The target was a MobA-like NTP transferase domain-containing protein from Methylophaga, and the sequence used may be one domain of it. The modelled site spanned helices and neighbouring loops, where hydrophobic side chains lay alongside acidic ones.

Target sequence: MALEKVAPIILAAGKSTRFGSNKLLAEVEFKGITQALLLHTLSPWLDVFERVYLVTPKENQLIEEACHSIDHSIEFIKAEQSELGMGHSLAAGVEACHSSQGYLIGLADMPMIEPEILENLVNKLEQGFPIAAPYFEGRRGHPVAFSQIYRDALLALSGDVGAKSILLENEKLIEKVNVKSSSVLTDIDLKSDLSVLS

The starting binder was a 122-residue nanobody: QVQLQESGGGLVQAGGSLRLSCAASGNIFSIPLMGWYRQAPGKEREFVASITSDGRIFYADSVKGRFTISRDNAKNTVYLQMNSLKPEDTAVYYCAVAAPLRDSGPRPKAYWGQGTQVTVSS

Co-folded model of the target and the binder:
């Protein structure tokens, strides 16, 4: 893979919900377009990055099929141990990337993230901040930017909490990007959250 | 169990210079990041400068050209040479490190010094 300054990684290897099939493949209408939830999430990222690393379950054929129209813009990373938790998925994504400045890590079920937020977080890493994260009304959201100095810590993650332990132990090093929208806190669960998109 | 000891602060007239230092000690495996932050009364803490263990250096725009960060890896010490000081540089300066402990795996934790006062009179 080519060396990149900031590697955009989207985690799409979450466990199926008890509501049935993979919610990322559910067709939803957003901004006048009906398509898979995953594609809505990817759209603002592809406005900022030429390629995005998408971390998937080992069994990912339906995800790859859903992305066929943009597959040249996606690097699919199969997370062999994704069932053991988000930490394993994140570590798989970081292991597959080579980056000179760090990683921008997001979730595949957050379609309301604006491109300007992604750009601002990348700029914070370029300015030398070790960690940057968006905040809405004092609450930390997604995506989160990690400097390359955290590569070994990210590779060592396991369990369900993802990078939360790193963030808690480095809290005062987090550069806060205050935002005026709760988009950075809003993940889509197919239940009541679909009304937020309309 | 990391201790950070800052020194070098004080009172100086505008245009003057100070050199801050901060020595890290304790159960430290490595120190991938060392840096300086500052906090003026009534303001939030702000980034000043940082240096990685492989020598990459970053400065806040407000101090570029006037401040120089360096480190001595053998002594686990970071320095901040502050030249052409302005009254706006008046603040408590905090040393910060991100360092994994010897027995805790590769995950860095942030450690902070107690701070040293820099006062620049006009």
């Amino acid at each position: 893979m080519a060396l990149e300054k900031v590697a955009p990684i989207i985690l799409a290897a979450g466990k199926s919900t008890r509501f049935g099939s993979n919610k990322l493949l559910a067709e939803v209408e957003f901004k006048g377009i009906t398509q898979a939830l995953l594609l809505h999430t990817l759209s603002p990222w592809l406005d900022v990055f030429e390629r995005v690393y998408l971390v998937t379950p080992k069994e990912n054929q339906l995800i790859e099929e859903a992305c066929h129209s943009i597959d040249h813009s996606i690097e699919f990373i199969k997370a062999e141990q994704s069932e053991l938790g988000m930490g394993h998925s994140l570590a798989a994504g970081v292991e597959a990337c080579h980056s000179s400045q760090g990683y921008l890590i997001g979730l595949a079920d957050m379609p309301m993230i604006e491109p300007e937020i992604l750009e601002n977080l990348v700029n914070k890493l370029e300015q030398g901040f070790p960690i940057a994260a968006p905040y809405f009304e004092g609450r930390r959201g997604h995506p989160v930017a990690f400097s390359q100095i955290y590569r070994d810590a990210l590779l060592a993650l396991s369990g369900d909490v993802g990078a939360k332990s790193i963030l808690l132990e480095n809290e005062k090093l987090i550069e806060k990007v205050n935002v005026k929208s709760s988009s950075v806190l809003t993940d889509i669960d197919l239940k009541s959250d679909l009304s937020v998109l309309s | 169990q990391v201790q950070l000891q800052e020194s070098g602060g004080g009172l100086v007239q505008a245009g003057g210079s100070l050199r801050l230092s901060c020595a890290a000690s304790g159960n430290i495996f490595s120190i991938p990041l060392m840096g300086w932050y500052r906090q003026a009364p009534g303001k939030e803490r702000e980034f000043v400068a940082s240096i990685t263990s492989d020598g990459r250096i970053f400065y806040a725009d407000s101090v570029k050209g006037r401040f120089t960060i360096s480190r001595d890896n053998a002594k686990n010490t970071v320095y901040l040479q502050m030249n052409s000081l302005k009254p706006e540089d008046t603040a408590v300066y905090y040393c910060a490190v991100a360092a994994p402990l010897r027995d805790s795996g590769p995950r860095p934790k942030a450690y902070w010094g107690q701070g040293t006062q820099v006062t620049v009179s006009s």

Residues were numbered sequentially along each chain, without an antibody numbering scheme. All structures and binding outcomes came from a model's predictions, and none was measured.

In the starting complex, the binder's CDR1 residue Leu33 rested against target Pro130 and Ile149, while Phe58 in CDR2 and framework Phe47 met target Gly128 and Phe129, respectively. CDR3 ran along the helices, with Arg107 forming a salt bridge to target Glu169 and Ala110 making a main-chain hydrogen bond to the same residue. Framework Tyr37 and Trp112 both leaned on target Leu173. Each mutant was built from the best design so far, called the reference, and compared with it.

With p.Leu33Tyr included, the binder was predicted to outbind the starting design. Tyrosine kept the leucine's contacts with target Pro130 and Ile149 and also reached Leu173, while the binder's Pro32 settled against target Ile149. The larger ring probably spanned this hydrophobic patch more completely. This mutant became the reference.

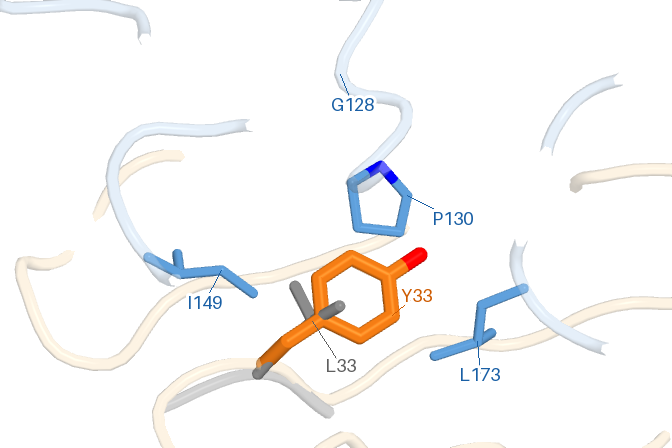
The p.Leu33Tyr change, with the old side chain in gray, the new one in orange, and target Gly128, Pro130, Ile149 and Leu173 in blue. Throughout, dashed lines are the polar contacts of just the one model drawn; some don't hold up in repeat predictions, and the text doesn't count them.

Given p.Tyr33Thr, the binder was expected to bind far worse. The model found no reliable placement for it, so there were no new contacts to inspect. Threonine is short and partly polar, and plausibly could not cover the stretch from target Pro130 to Leu173 as the ring had. Tyr33 stayed.

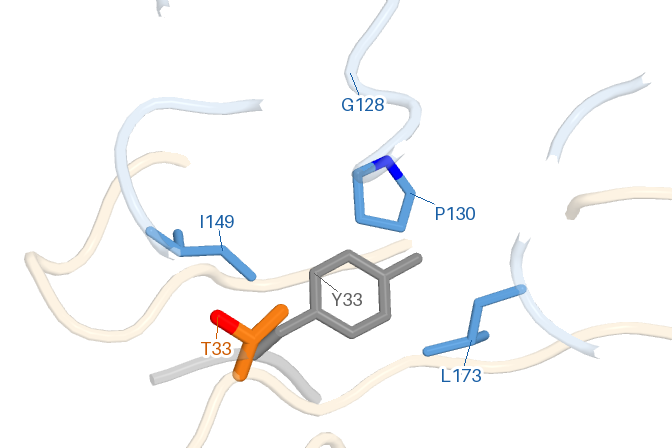
The p.Tyr33Thr mutant laid onto the reference pose, beside target Pro130, Ile149 and Leu173.

In the computational screen, p.Tyr33Val was predicted to weaken binding sharply, and it was set aside. The complex was again uncertain. Valine resembles threonine in shape but lacks the hydroxyl, so polarity alone was an unlikely explanation. Both branch close to the backbone and reach less far than leucine or tyrosine, suggesting that length and shape mattered.

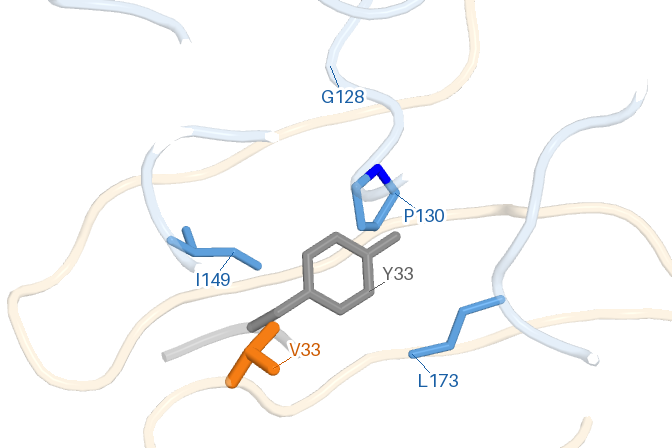
The p.Tyr33Val change near target Pro130, Ile149 and Leu173.

Once p.Ala110Val was made, the modelled grip was far looser than that of the reference, and no dependable pose emerged. In CDR3, Ala110 had nestled against target Asn170 and Leu173 while its backbone bonded to that of Glu169. Such a bond holds two chains close together, probably leaving little room for valine's extra methyl groups. Alanine was retained.

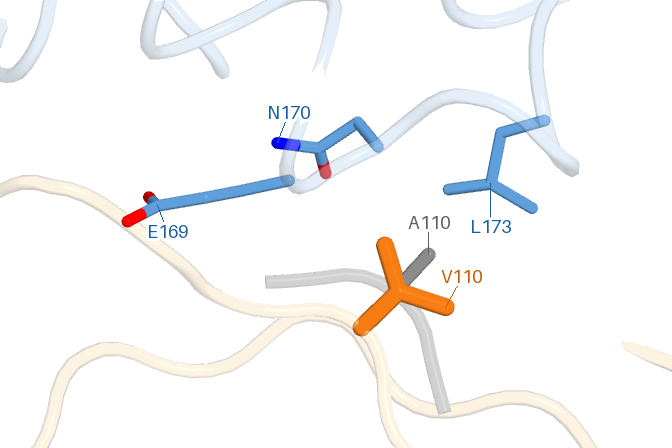
The p.Ala110Val change beside target Glu169, Asn170 and Leu173.

With p.Lys109Phe in place, the binder was predicted to outperform the reference. Both side chains at this CDR3 position lay against target Glu169, and the lysine had shown no salt bridge despite its charge. The ring may have offered a better surface for the glutamate's nonpolar stem. Elsewhere, binder Trp112 gained a hydrogen bond to the backbone of target Lys172, while Tyr37 lost touch with target Leu173. The change was carried forward.

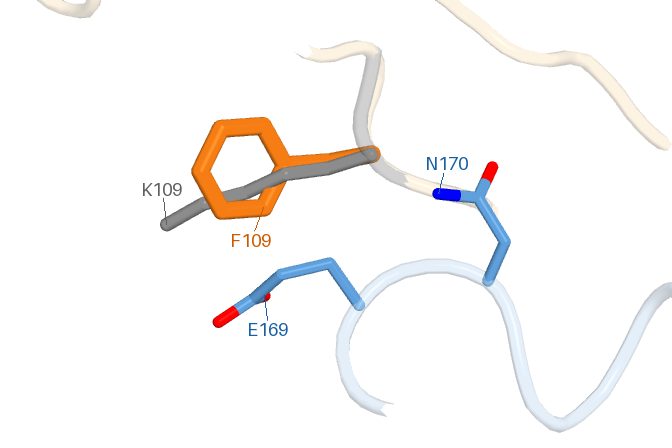
The p.Lys109Phe change beside target Glu169 and Asn170.

On receiving p.Ser50Glu + p.Pro106Ile, the binder was expected to bind much worse, and its position became uncertain. Ser50 in CDR2 had only grazed target Gly128, whereas Pro106 in CDR3 had rested on target Asp152, Ala153 and Ala156. Crowding a charge against the target loop or losing proline's rigidity could each have hurt, but the pair did not separate these effects. Neither change was kept.

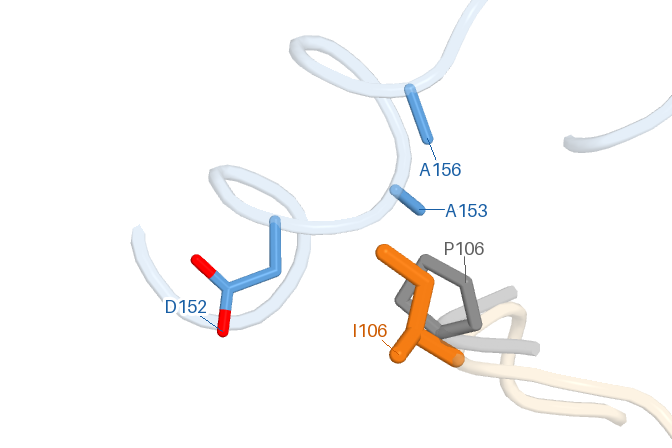
The p.Pro106Ile change near target Asp152, Ala153 and Ala156.

The screen predicted that p.Tyr33Leu + p.Phe58Ala would weaken binding greatly. Leu33 still touched target Pro130, Ile149 and Leu173, but Ala58 reached only Gly128, where phenylalanine had also covered target Glu126 and Gln127. Among other shifts, binder Trp112 lost its hydrogen bond, and binder Arg45 approached the like charge of target Lys172. Leucine had already been less favored at position 33, so the loss could not be assigned to Ala58 alone. Both aromatic residues stayed.

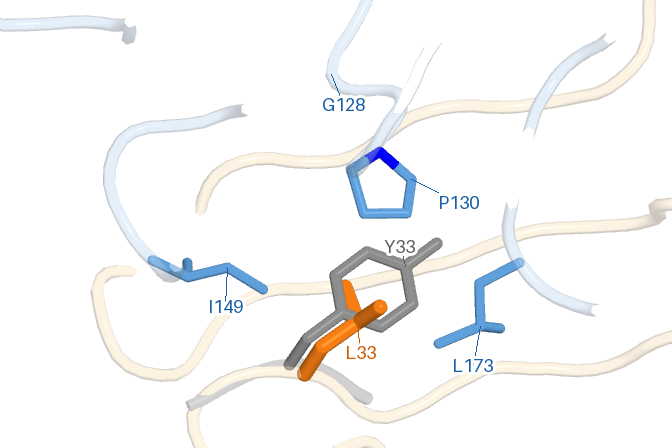
The p.Tyr33Leu change near target Pro130, Ile149 and Leu173.

After p.Tyr33Ile + p.Phe109His, the computed hold on the target was far weaker, with no trustworthy pose. Isoleucine shares the branching of valine and threonine and may have fitted the hydrophobic patch poorly, while histidine put a smaller, more polar ring where phenylalanine had met target Glu169. Their separate effects were unknown, and the reference stood.

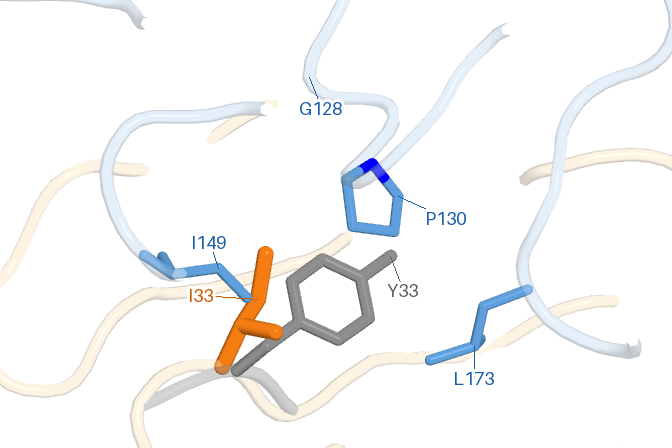
The p.Tyr33Ile change laid onto the reference pose, with target Pro130, Ile149 and Leu173.

Carrying p.Phe58Leu + p.Pro106Ser, the binder was predicted to fall far short of the reference. It could not be placed reliably. The changes removed both the flat ring lying along target Glu126 to Gly128 and the rigid proline against the helix bearing target Asp152. Either loss might have been responsible, and both changes were dropped.

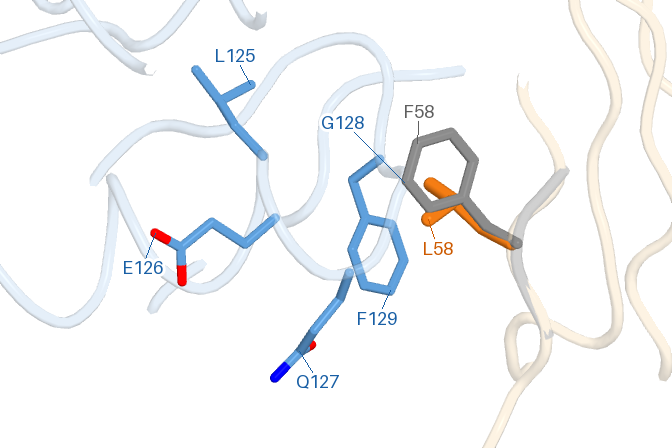
The p.Phe58Leu change laid onto the reference pose, along target Leu125 to Phe129.

Given p.Tyr33Met + p.Pro108Gly, the binder was expected to bind far less well, and no clear complex resulted. Pro108 in CDR3 had touched target Tyr150 and made a backbone hydrogen bond to Asn170. Glycine may have slackened that loop, and flexible methionine may have replaced the tyrosine ring poorly. The reference was unchanged.

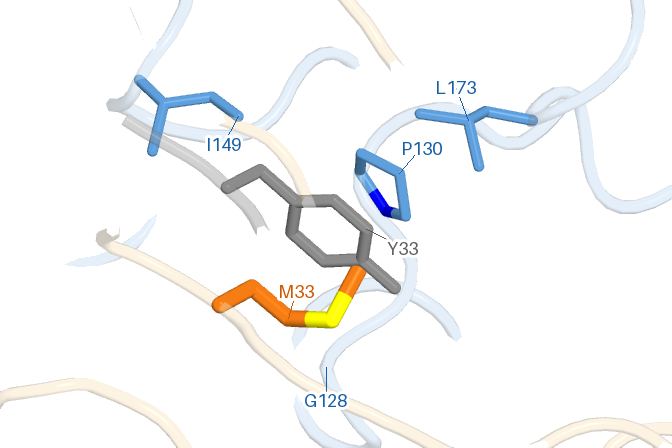
The p.Tyr33Met change near target Pro130, Ile149 and Leu173.

In the screen, p.Pro32Tyr + p.Tyr33Met was predicted to weaken binding severely. The binder adopted a different pose, in which these CDR1 residues left the patch around target Ile149. Tyr32 met target Leu46, Ile70 and Ser73, hydrogen bonding to the serine, and Met33 made a backbone hydrogen bond to target Asp47. New contacts on another surface thus did not signal improvement, and the mutant was discarded.

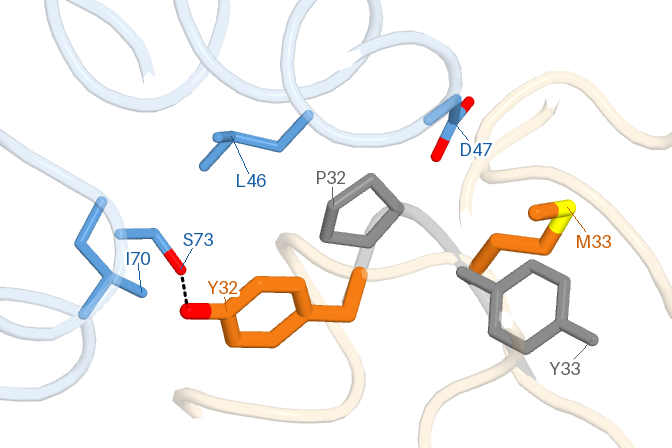
The p.Pro32Tyr + p.Tyr33Met changes, with the old binder laid onto the new pose beside target Leu46, Asp47, Ile70 and Ser73.

Once p.Pro100Arg + p.Pro108Met was made, the binder was predicted to grip more tightly than the reference. In CDR3, Pro100 had lacked a consistent partner, whereas Arg100 formed a salt bridge with target Asp152. Met108 preserved the contact with target Tyr150 and the backbone bond to Asn170, and extended to Ile149. Binder Tyr37 returned to target Leu173, and Arg107 gained a salt bridge to target Glu169 while leaving Ser165 and Ile166. Charge pairing and added hydrophobic contact could both have helped, though neither change was tested alone. Both entered the reference.

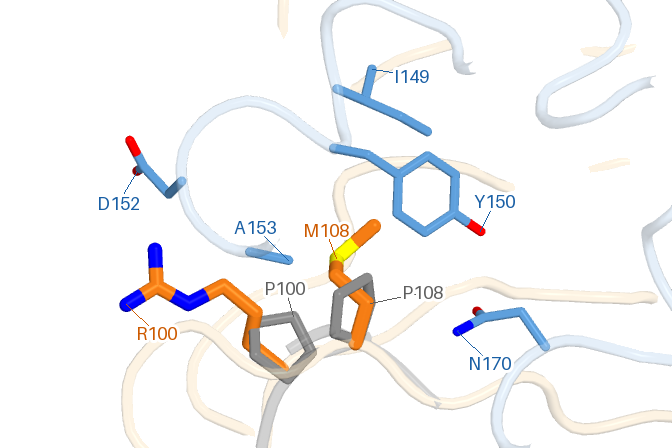
The p.Pro100Arg + p.Pro108Met changes among target Ile149, Tyr150, Asp152 and Asn170.

With p.Arg56Leu included, predicted binding tracked the reference closely. Arg56 in CDR2 had hydrogen bonded to the backbone of target Ser100, while leucine found no lasting contact. That bond apparently contributed little, as can happen when water is an equally good partner. With no gain from the change, Arg56 remained.

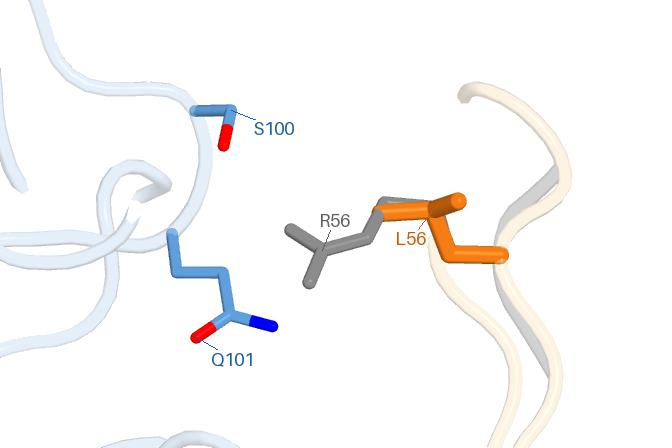
The p.Arg56Leu change near target Ser100 and Gln101.

When given p.Ala110Lys, the binder was expected to bind far worse, and the model could not settle on a pose. Long, charged lysine thus fared like compact, nonpolar valine. This strengthened the inference that space beside target Asn170 and Leu173 was limiting, and Ala110 was kept.

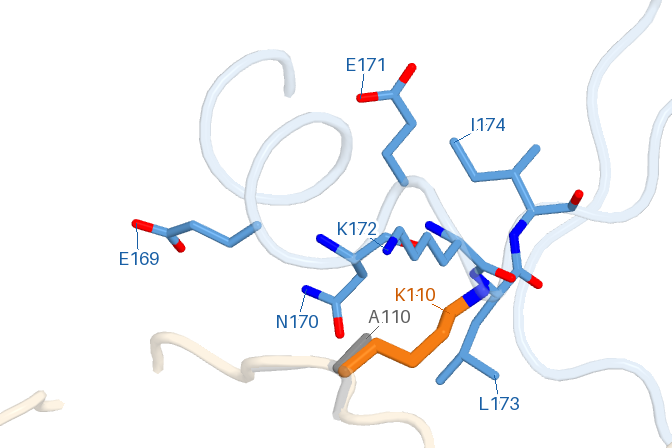
The p.Ala110Lys mutant laid onto the reference pose, along target Glu169 to Ile174.

The computation indicated that p.Tyr33Arg + p.Arg107Ile would weaken binding greatly, and it yielded no credible pose. One change put a charge where tyrosine had covered hydrophobic target residues, and the other removed the side chain paired with target Glu169. Both were plausible mismatches, but neither was isolated. The reference stood.

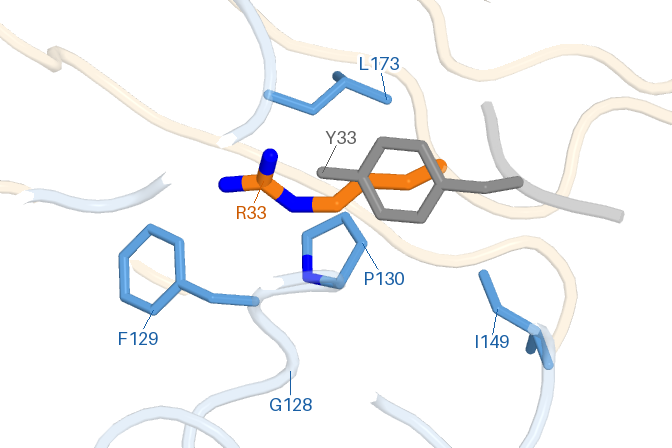
The p.Tyr33Arg change near target Phe129, Pro130, Ile149 and Leu173.

After p.Arg56Thr + p.Ala98Tyr, the modelled grip was much looser and the pose unresolved. Ala98 in CDR3 had sat at the very limit of contact with target Tyr150, Asn170 and Leu173. Since position 56 had tolerated leucine, crowding by the tyrosine seemed the likelier cause, although an effect of threonine could not be excluded. Neither change was adopted.

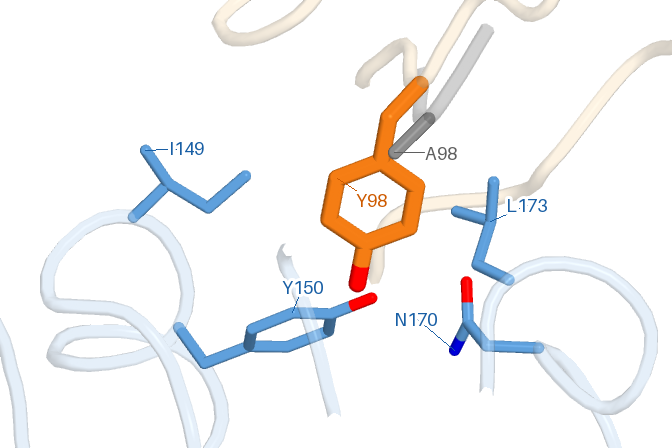
The p.Ala98Tyr change among target Ile149, Tyr150, Asn170 and Leu173.

With p.Pro106Arg present, the binder was predicted to bind about as well as the reference. Arginine lay against target Asp152 and Ala156, as proline had, without forming a salt bridge. Proline's rigidity therefore seemed dispensable in this background, which cautioned against blaming position 106 for the earlier paired losses. The reference kept Pro106.

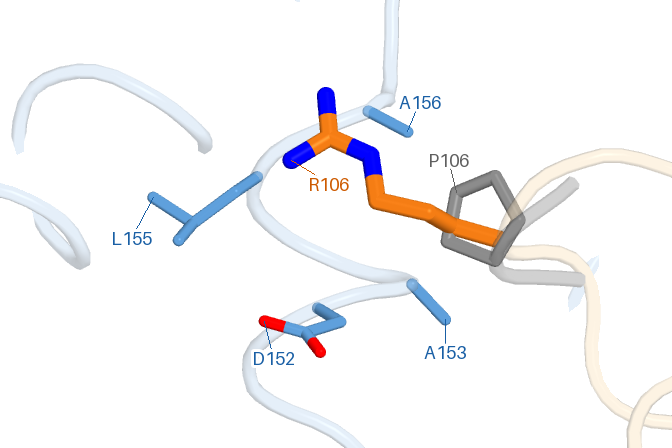
The p.Pro106Arg change beside target Asp152, Ala153, Leu155 and Ala156.

Given p.Ala98Lys, the binder was expected to bind far worse, with no reliable complex to examine. Alanine had only brushed target Tyr150, Asn170 and Leu173, but light contact need not mean spare room. Bulk at this position, possibly aggravated by burying a charge, may have disturbed the interface or the shape of CDR3. The change was not kept.

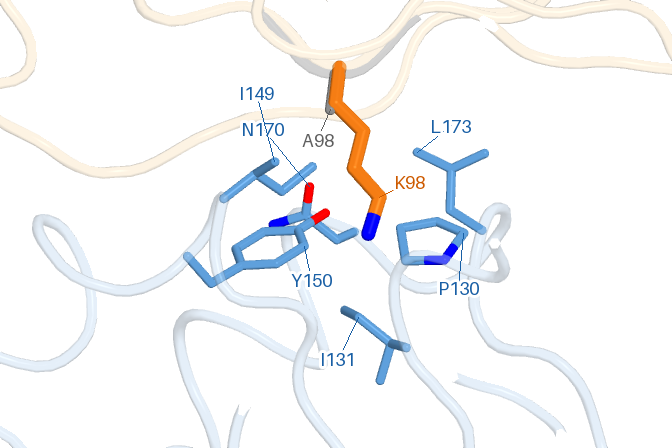
The p.Ala98Lys mutant laid onto the reference pose, near target Ile149, Tyr150, Asn170 and Leu173.

The best design overall carried p.Leu33Tyr + p.Pro100Arg + p.Pro108Met + p.Lys109Phe. It was predicted to bind far better than the starting nanobody, and its interface was modelled with confidence.

Final sequence: QVQLQESGGGLVQAGGSLRLSCAASGNIFSIPYMGWYRQAPGKEREFVASITSDGRIFYADSVKGRFTISRDNAKNTVYLQMNSLKPEDTAVYYCAVAARLRDSGPRMFAYWGQGTQVTVSS

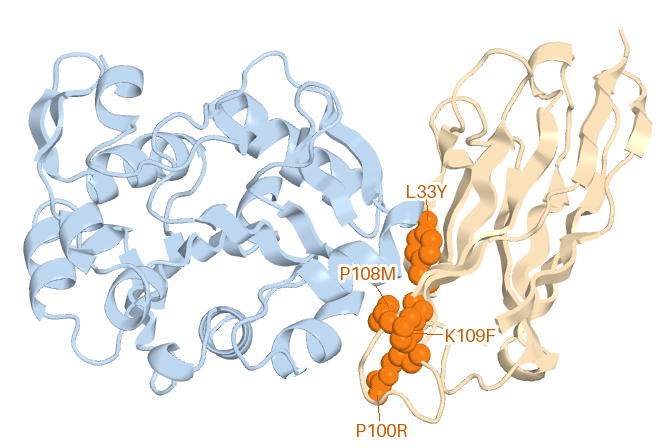
The whole final complex, with the target in pale blue, the binder in pale orange and the side chains that differ from the start as orange spheres.

The predictions favored a binder that covered target Pro130, Ile149 and Leu173 with a broad side chain at position 33, where tyrosine did best. In CDR3 they favored phenylalanine at 109 against target Glu169 and, as a pair, arginine at 100 for target Asp152 and methionine at 108 for target Ile149 and Tyr150. The best design also retained Phe58 on the target loop and Arg107 paired with target Glu169, although these were only ever changed alongside other residues. Its framework aromatics Tyr37, Phe47 and Trp112 made contacts but were never varied, while positions 56 and 106 each tolerated a substitution without benefit. The clearest things to avoid were short, branched residues at binder position 33 and larger replacements for Ala98 or Ala110, whose small size appeared to let CDR3 lie close against the target and keep its backbone hydrogen bonds.